# Interface edits in a nanobody against an Azospirillum OmpA family protein

Target, an OmpA family protein from Azospirillum: MELLTVLFDGTATALPEPAQTRLDTIAERMNANPQLRLQIRSYASGTPETAREARQLSLARALAVRERLGTAGIASTRVDIRAMGMEAAGGAPDRLDVEFLNQ

Starting nanobody, numbered sequentially along the chain: QVKLQQSGGGLVQPGGSLRLSCAASESDLDVIQRGWYRQAPGNQRELVATISSGGIINYADSVKGRFTISRDNAKNTVYLQMNNLEPGDTAVYYCNLIERLSPTVKLHYWGQGTQVTVSS

Structure prediction before any mutation:
């Protein structure tokens, strides 16, 4: 189940403040429920000629989420990152989605 | 925190009808979409129907003509009218609400799920 979608402009990787606040709430739930694991799917726009840069940008976006969760006490082993680059199959090409895996 | 409370569901014979309801606990949200999804055992959760804040409705092909999504904004409630039910409609049904928290952040809320069983 998706919990949060964050949209990005251009090459931005910084999380907007409302997303940071929501991640803290998600982390509180995860601290109370040790079985919960997250998946982060991240995307970045690009061209076939810039596909590697797009994948690297999508990874940076996902790492920002993992870093915020880590500050809130969530072990990185509980966070699965899928840096998808240009492989958006719909929706905004510069975004990330956060969901629980074990629901 | 927004809670989605589902009601309705149950056991019905093929050809029967059910109406699902999903009430949101908060009314002062920038809601961009409400929806219904379902998940049968061993399957991925699949979209059933959505309704946007502007009134645009989408249905999964498997339910078109049989299911109707509607909403009552005064009650913060979305409905799924399910007619001519088939055994293949057996699943746990989940309601969904998408809130625009900011231009760049969307929050997704899910109901607790309700079982629908279509069995002869």

All structures and outcomes here are computed predictions, and none rests on a binding measurement.

## H108R

The modelled interface deteriorates sharply when H108R is made in CDR3 of the starting design, the initial template. H108 lies against target strand residues E2, L3 and L4, pairs its backbone with L3 and hydrogen-bonds to T5. The mutant cannot be placed reliably on the target, which suggests that long, charged arginine is a poor substitute for a compact ring here.

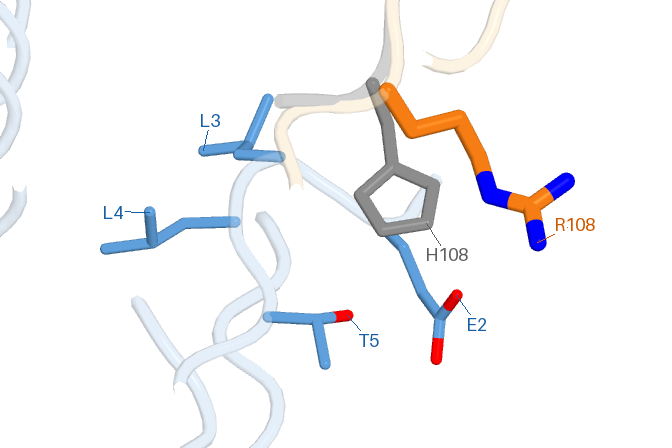
H108R overlaid on the template's pose near target E2, L3, L4 and T5, with the old side chain gray, the new one orange and target residues blue. The close-ups each come from a single predicted structure, whose polar contacts are dashed; the discussion ignores those that don't recur across predictions.

## K106T

K106T is predicted to be very harmful. In the template, this CDR3 lysine forms a main-chain hydrogen bond with target T5, whereas the mutant has no dependable binding geometry. Threonine could in principle make the same bond, so the contact alone does not explain the loss.

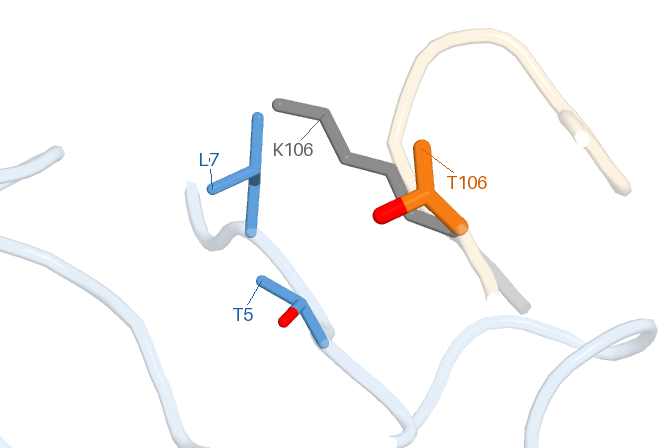
K106T beside target T5 and L7.

## L107I

Although conservative, L107I is expected to hurt badly. L107 in CDR3 rests against R22 on a target helix, and with isoleucine the nanobody's placement becomes uncertain. The two side chains match in size and are both hydrophobic, so the likely difficulty is shape: isoleucine branches closer to the backbone.

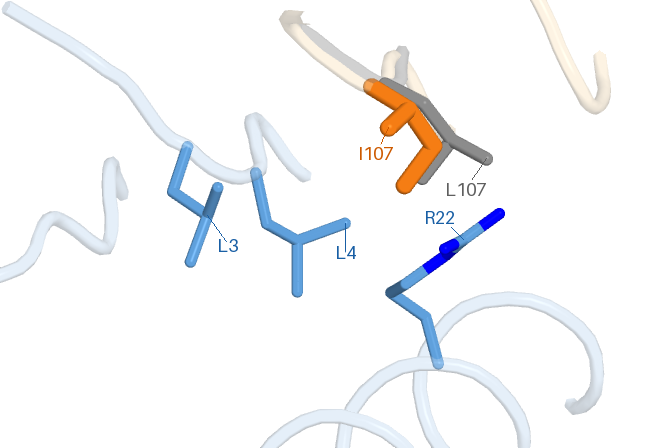
L107I with target L3, L4 and R22.

## T104H, V105N and K106Y

Together, T104H, V105N and K106Y make the modelled interface deteriorate severely. Template residues T104 and K106 pair with the backbone of target L7 and T5, while V105 meets target P16, P18 and A19. No reliable arrangement emerges for the mutant. Polar asparagine may suit that nonpolar patch poorly, but its effect cannot be separated from the others.

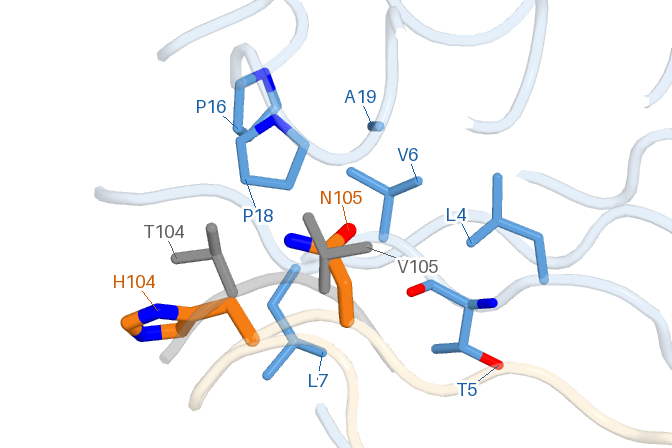
T104H and V105N among target L4 to L7, P16, P18 and A19.

## S102V and K106T

Pairing S102V with K106T is predicted to be strongly harmful. S102 in CDR3 only grazes target P18, and K106 bonds to the backbone of target T5. The mutant's position is unresolved. Because K106T alone causes a large loss, little can be inferred about the valine.

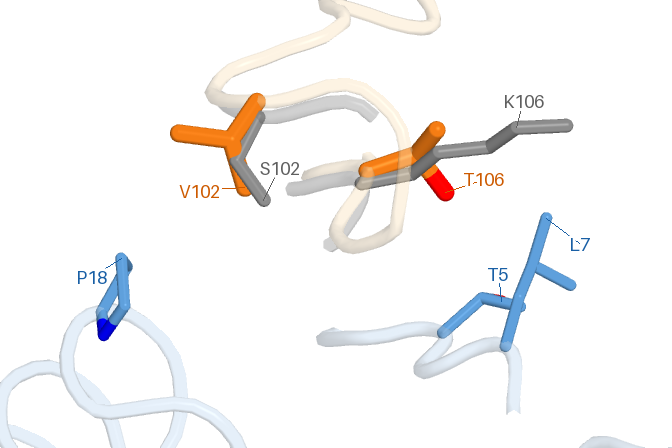
K106T and S102V near target T5, L7 and P18.

## T104V, V105W and H108E

The mutant with T104V, V105W and H108E shows a large deterioration of the modelled interface. These edits alter the residues facing target L7, the P18 patch and the E2 to T5 stretch, and no trustworthy contacts replace the old ones. Tryptophan may crowd the patch and glutamate may be repelled by target E2, though neither effect is isolated.

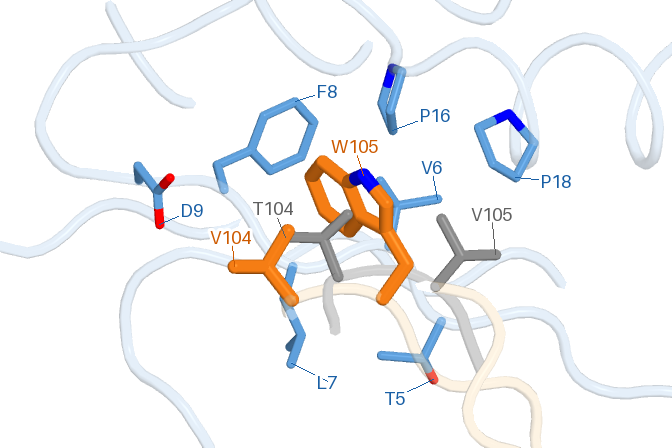
V105W and T104V with target T5 to D9, P16 and P18.

## T104P

T104P is expected to hurt greatly. T104 touches target L7 and shares a backbone hydrogen bond with it, while the mutant finds no well-defined placement. Proline lacks an amide hydrogen and restricts backbone angles, and either property could disrupt pairing with the target strand.

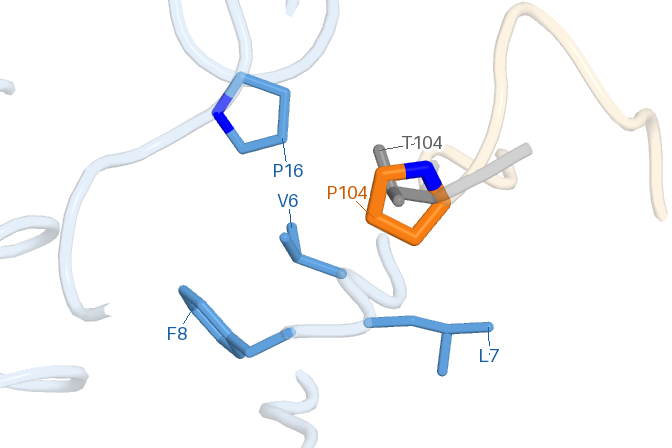
T104P superposed on the template's pose, with target V6, L7, F8 and P16.

## T104I

With T104I, the modelled interface deteriorates heavily. Threonine's contact and backbone bond with target L7 give way to an uncertain complex. Isoleucine keeps the branching but loses the hydroxyl and adds bulk, so room beside the strand may be limited.

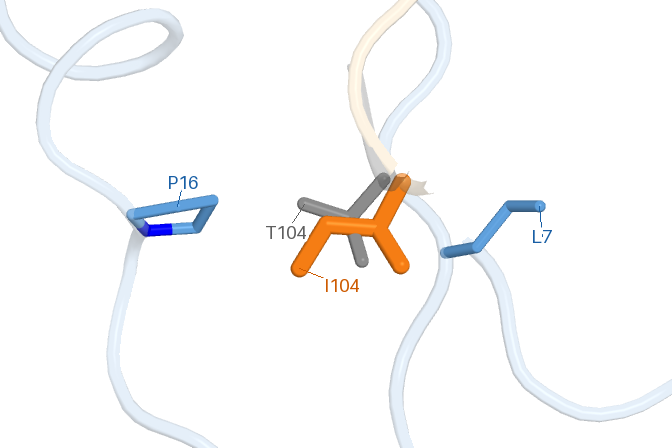
T104I next to target L7 and P16.

## P103S and T104G

The combination of P103S and T104G is predicted to be highly harmful. P103 only brushes target L7, the backbone partner of T104, and the mutant cannot be positioned with any certainty. Removing proline while adding glycine may leave CDR3 too flexible to hold its pairing shape.

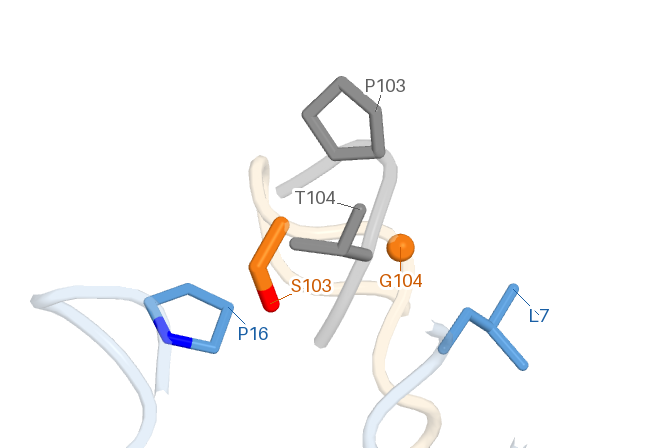
T104G and P103S overlaid on the template's pose near target L7 and P16.

## T104A and Y109W

The modelled interface improves with T104A and Y109W, and this mutant replaces the starting design as the template. A104 retains both the backbone bond and the contact with target L7, so neither requires threonine's hydroxyl. Further along CDR3, Y109 scarcely reaches target R22, whereas W109 lies against it. A broad indole ring is a good partner for arginine and plausibly contributes, although neither edit is tested alone.

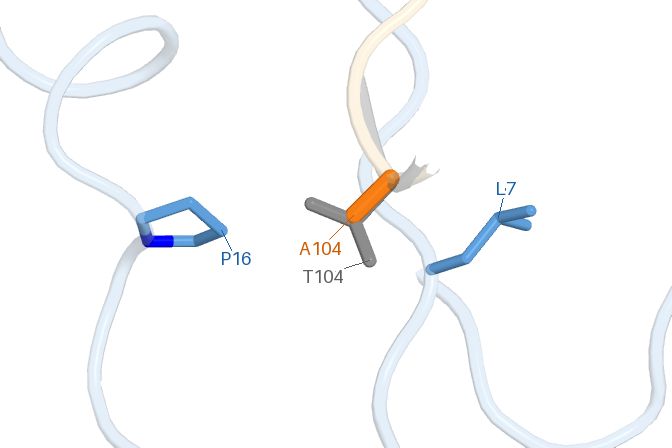
T104A beside target L7 and P16.

## K106E and W109D

Introducing K106E and W109D is expected to hurt severely. E106 keeps the backbone bond to target T5 and also lies against that residue, but D109 has no stable contact where tryptophan met target R22. Aspartate thus gains no lasting salt bridge to the arginine. Losing the ring may matter, as may the charge reversal at binder position 106.

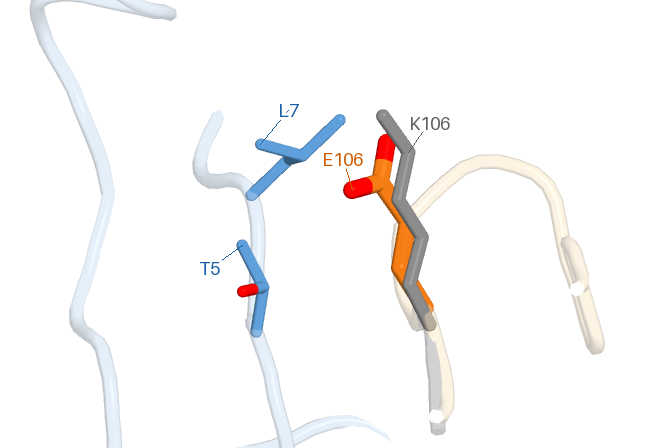
K106E with target T5 and L7.

## H108F

H108F is predicted to be harmless but brings no clear gain, so the template keeps histidine. Phenylalanine preserves the contacts with target E2, L3 and L4 and the backbone pairing with L3. The hydrogen bond to target T5 disappears, and one forms from the F108 backbone to target R22, while framework Y94 loses contact with target M1. A flat ring appears to matter more here than histidine's polarity.

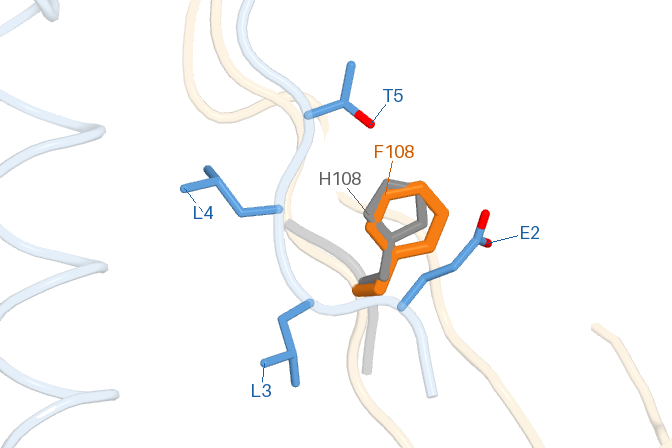
H108F against target E2, L3, L4 and T5.

## L101F and L107Q

A large deterioration of the modelled interface follows L101F with L107Q. In CDR3, F101 keeps leucine's contact with target P18 and also reaches R22, while Q107 trades packing against R22 for hydrogen bonds to it and to the target L3 backbone. Binder S102 gains contact with P18, and V105 shifts from target P16 to L4, but framework R45 and Y94 both leave target M1. The new contacts may not repay the lost packing.

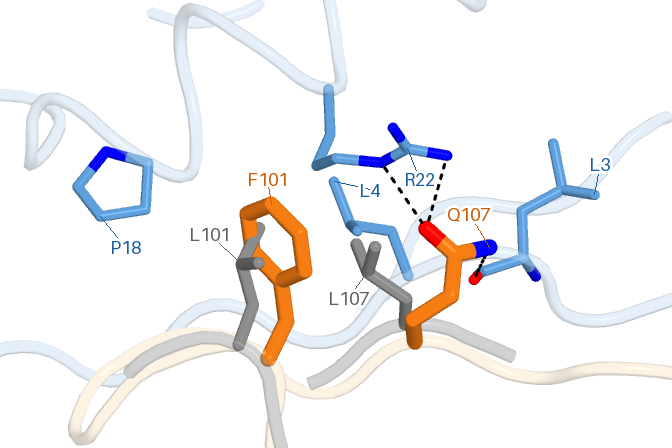
L107Q and L101F near target L3, L4, P18 and R22.

## S102T

S102T is predicted to be helpful and joins T104A and Y109W in the template. Serine makes only glancing contact with P18 on the target helix, whereas threonine settles against it, probably because the added methyl group suits the nonpolar proline ring. The backbone of binder H108 also gains a hydrogen bond to target R22.

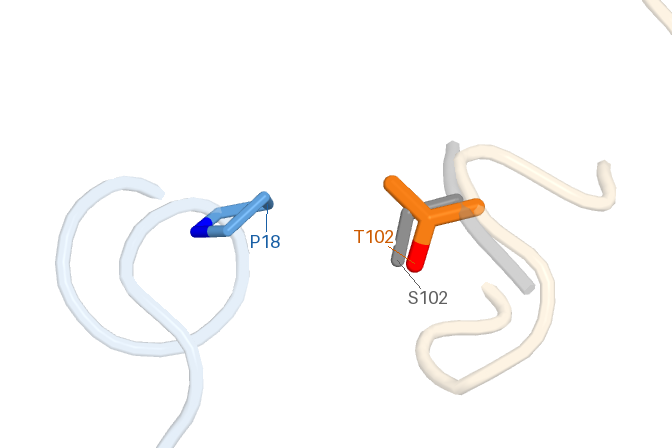
S102T beside target P18.

## P103K

P103K is expected to hurt substantially and is not carried forward. Proline and lysine alike hardly meet target L7, and the changes appear elsewhere. Binder R45, V105 and H108 lose contact with target M1, P16 and E2, respectively, while binder L107 gains target L4 and W109 gains E2. This suggests an indirect effect, with proline helping to shape this version of the loop.

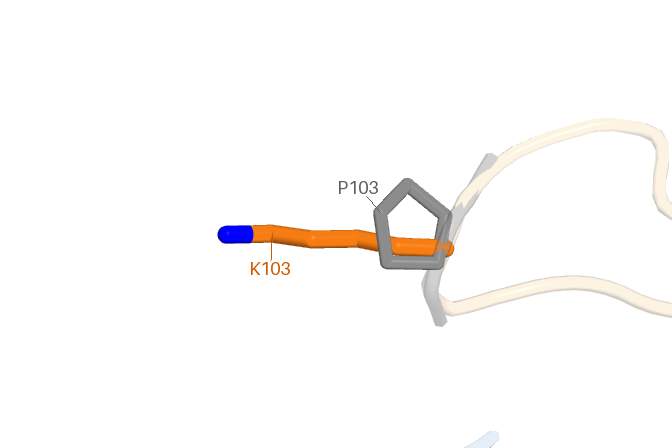
P103K, with no target residue near enough to be drawn.

## L101P, P103K and H108F

When L101P, P103K and H108F are combined, the modelled interface improves, and all three enter the template. P101 gives up leucine's contact with target P18, and K103 remains at the fringe of target L7. F108 loses histidine's bond to target T5 but keeps the contacts with E2 to L4 and the backbone bonds to L3 and R22.

Elsewhere, framework Q1 reaches target T25, A104 now leans on target P16, V105 moves from P16 to target L4, and T102 leaves P18. Singly, P103K is very harmful in the model and H108F is neutral on an earlier template. P101 may restore rigidity lost at position 103, but no mutant isolates it.

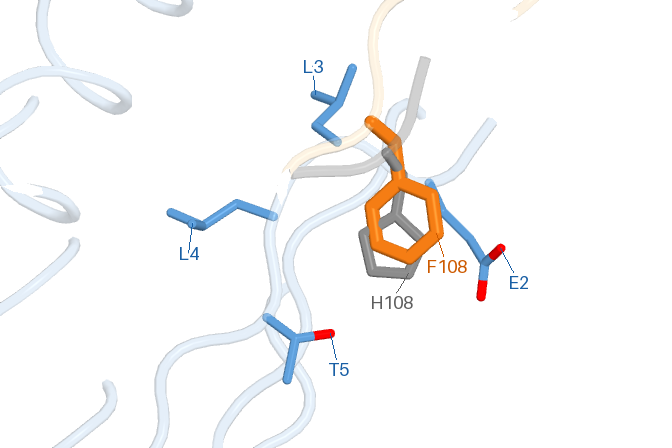
H108F alongside target E2, L3, L4 and T5.

## A104P, L107Y and F108R

The edits A104P, L107Y and F108R are together predicted to be very harmful, leaving the template unchanged. A104 and F108 pair with the target strand at L7 and L3, and L107 meets target R22. The mutant has no credible placement, in keeping with the earlier single edits to proline at 104 and arginine at 108. The tyrosine's share is unknown.

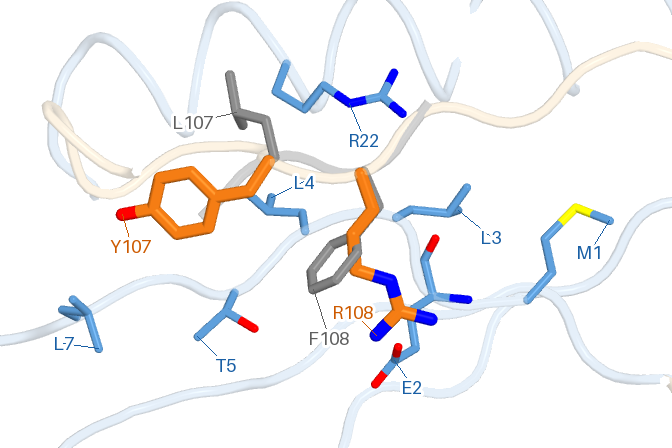
F108R and L107Y superposed on the template's pose, with target M1 to T5, L7 and R22.

## Final design

The best design carries L101P, S102T, P103K, T104A, H108F and Y109W. Its modelled interface improves greatly on the starting one and is predicted with confidence.

Final sequence: QVKLQQSGGGLVQPGGSLRLSCAASESDLDVIQRGWYRQAPGNQRELVATISSGGIINYADSVKGRFTISRDNAKNTVYLQMNNLEPGDTAVYYCNLIERPTKAVKLFWWGQGTQVTVSS

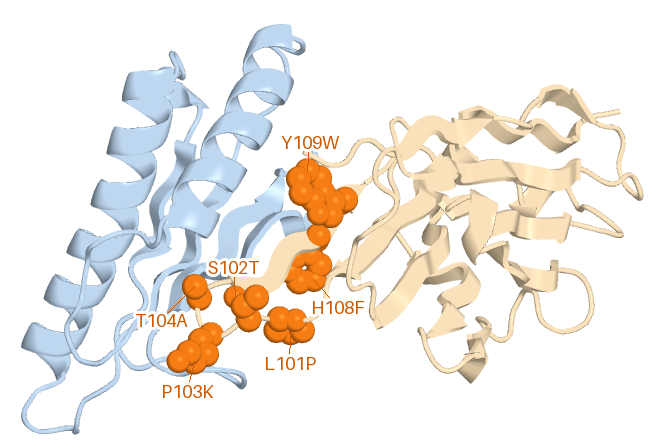
The final complex, with the target pale blue, the binder pale orange and side chains that differ from the start as orange spheres.

## What the target wants from a binder

The predictions favor a CDR3 that runs alongside the target's N-terminal strand, with binder positions 104, 106 and 108 pairing through the backbone with target L7, T5 and L3. The preferred side chains are a small alanine at 104, lysine at 106 and a flat ring, histidine or phenylalanine, at 108. Nonpolar V105 covers target L4, P18 and A19, while L107 and aromatic W109 lie against target R22. Framework R45, Y94 and W110 gather around target M1.

The predictions disfavor proline or isoleucine at binder position 104, threonine at 106, isoleucine at 107 and arginine at 108, each very harmful alone. Acidic residues at 106, 108 and 109 are suspect, though seen only in combinations. Binder positions 101 to 103 appear to act largely through loop shape and are best judged together: every favored design keeps a proline at either 101 or 103.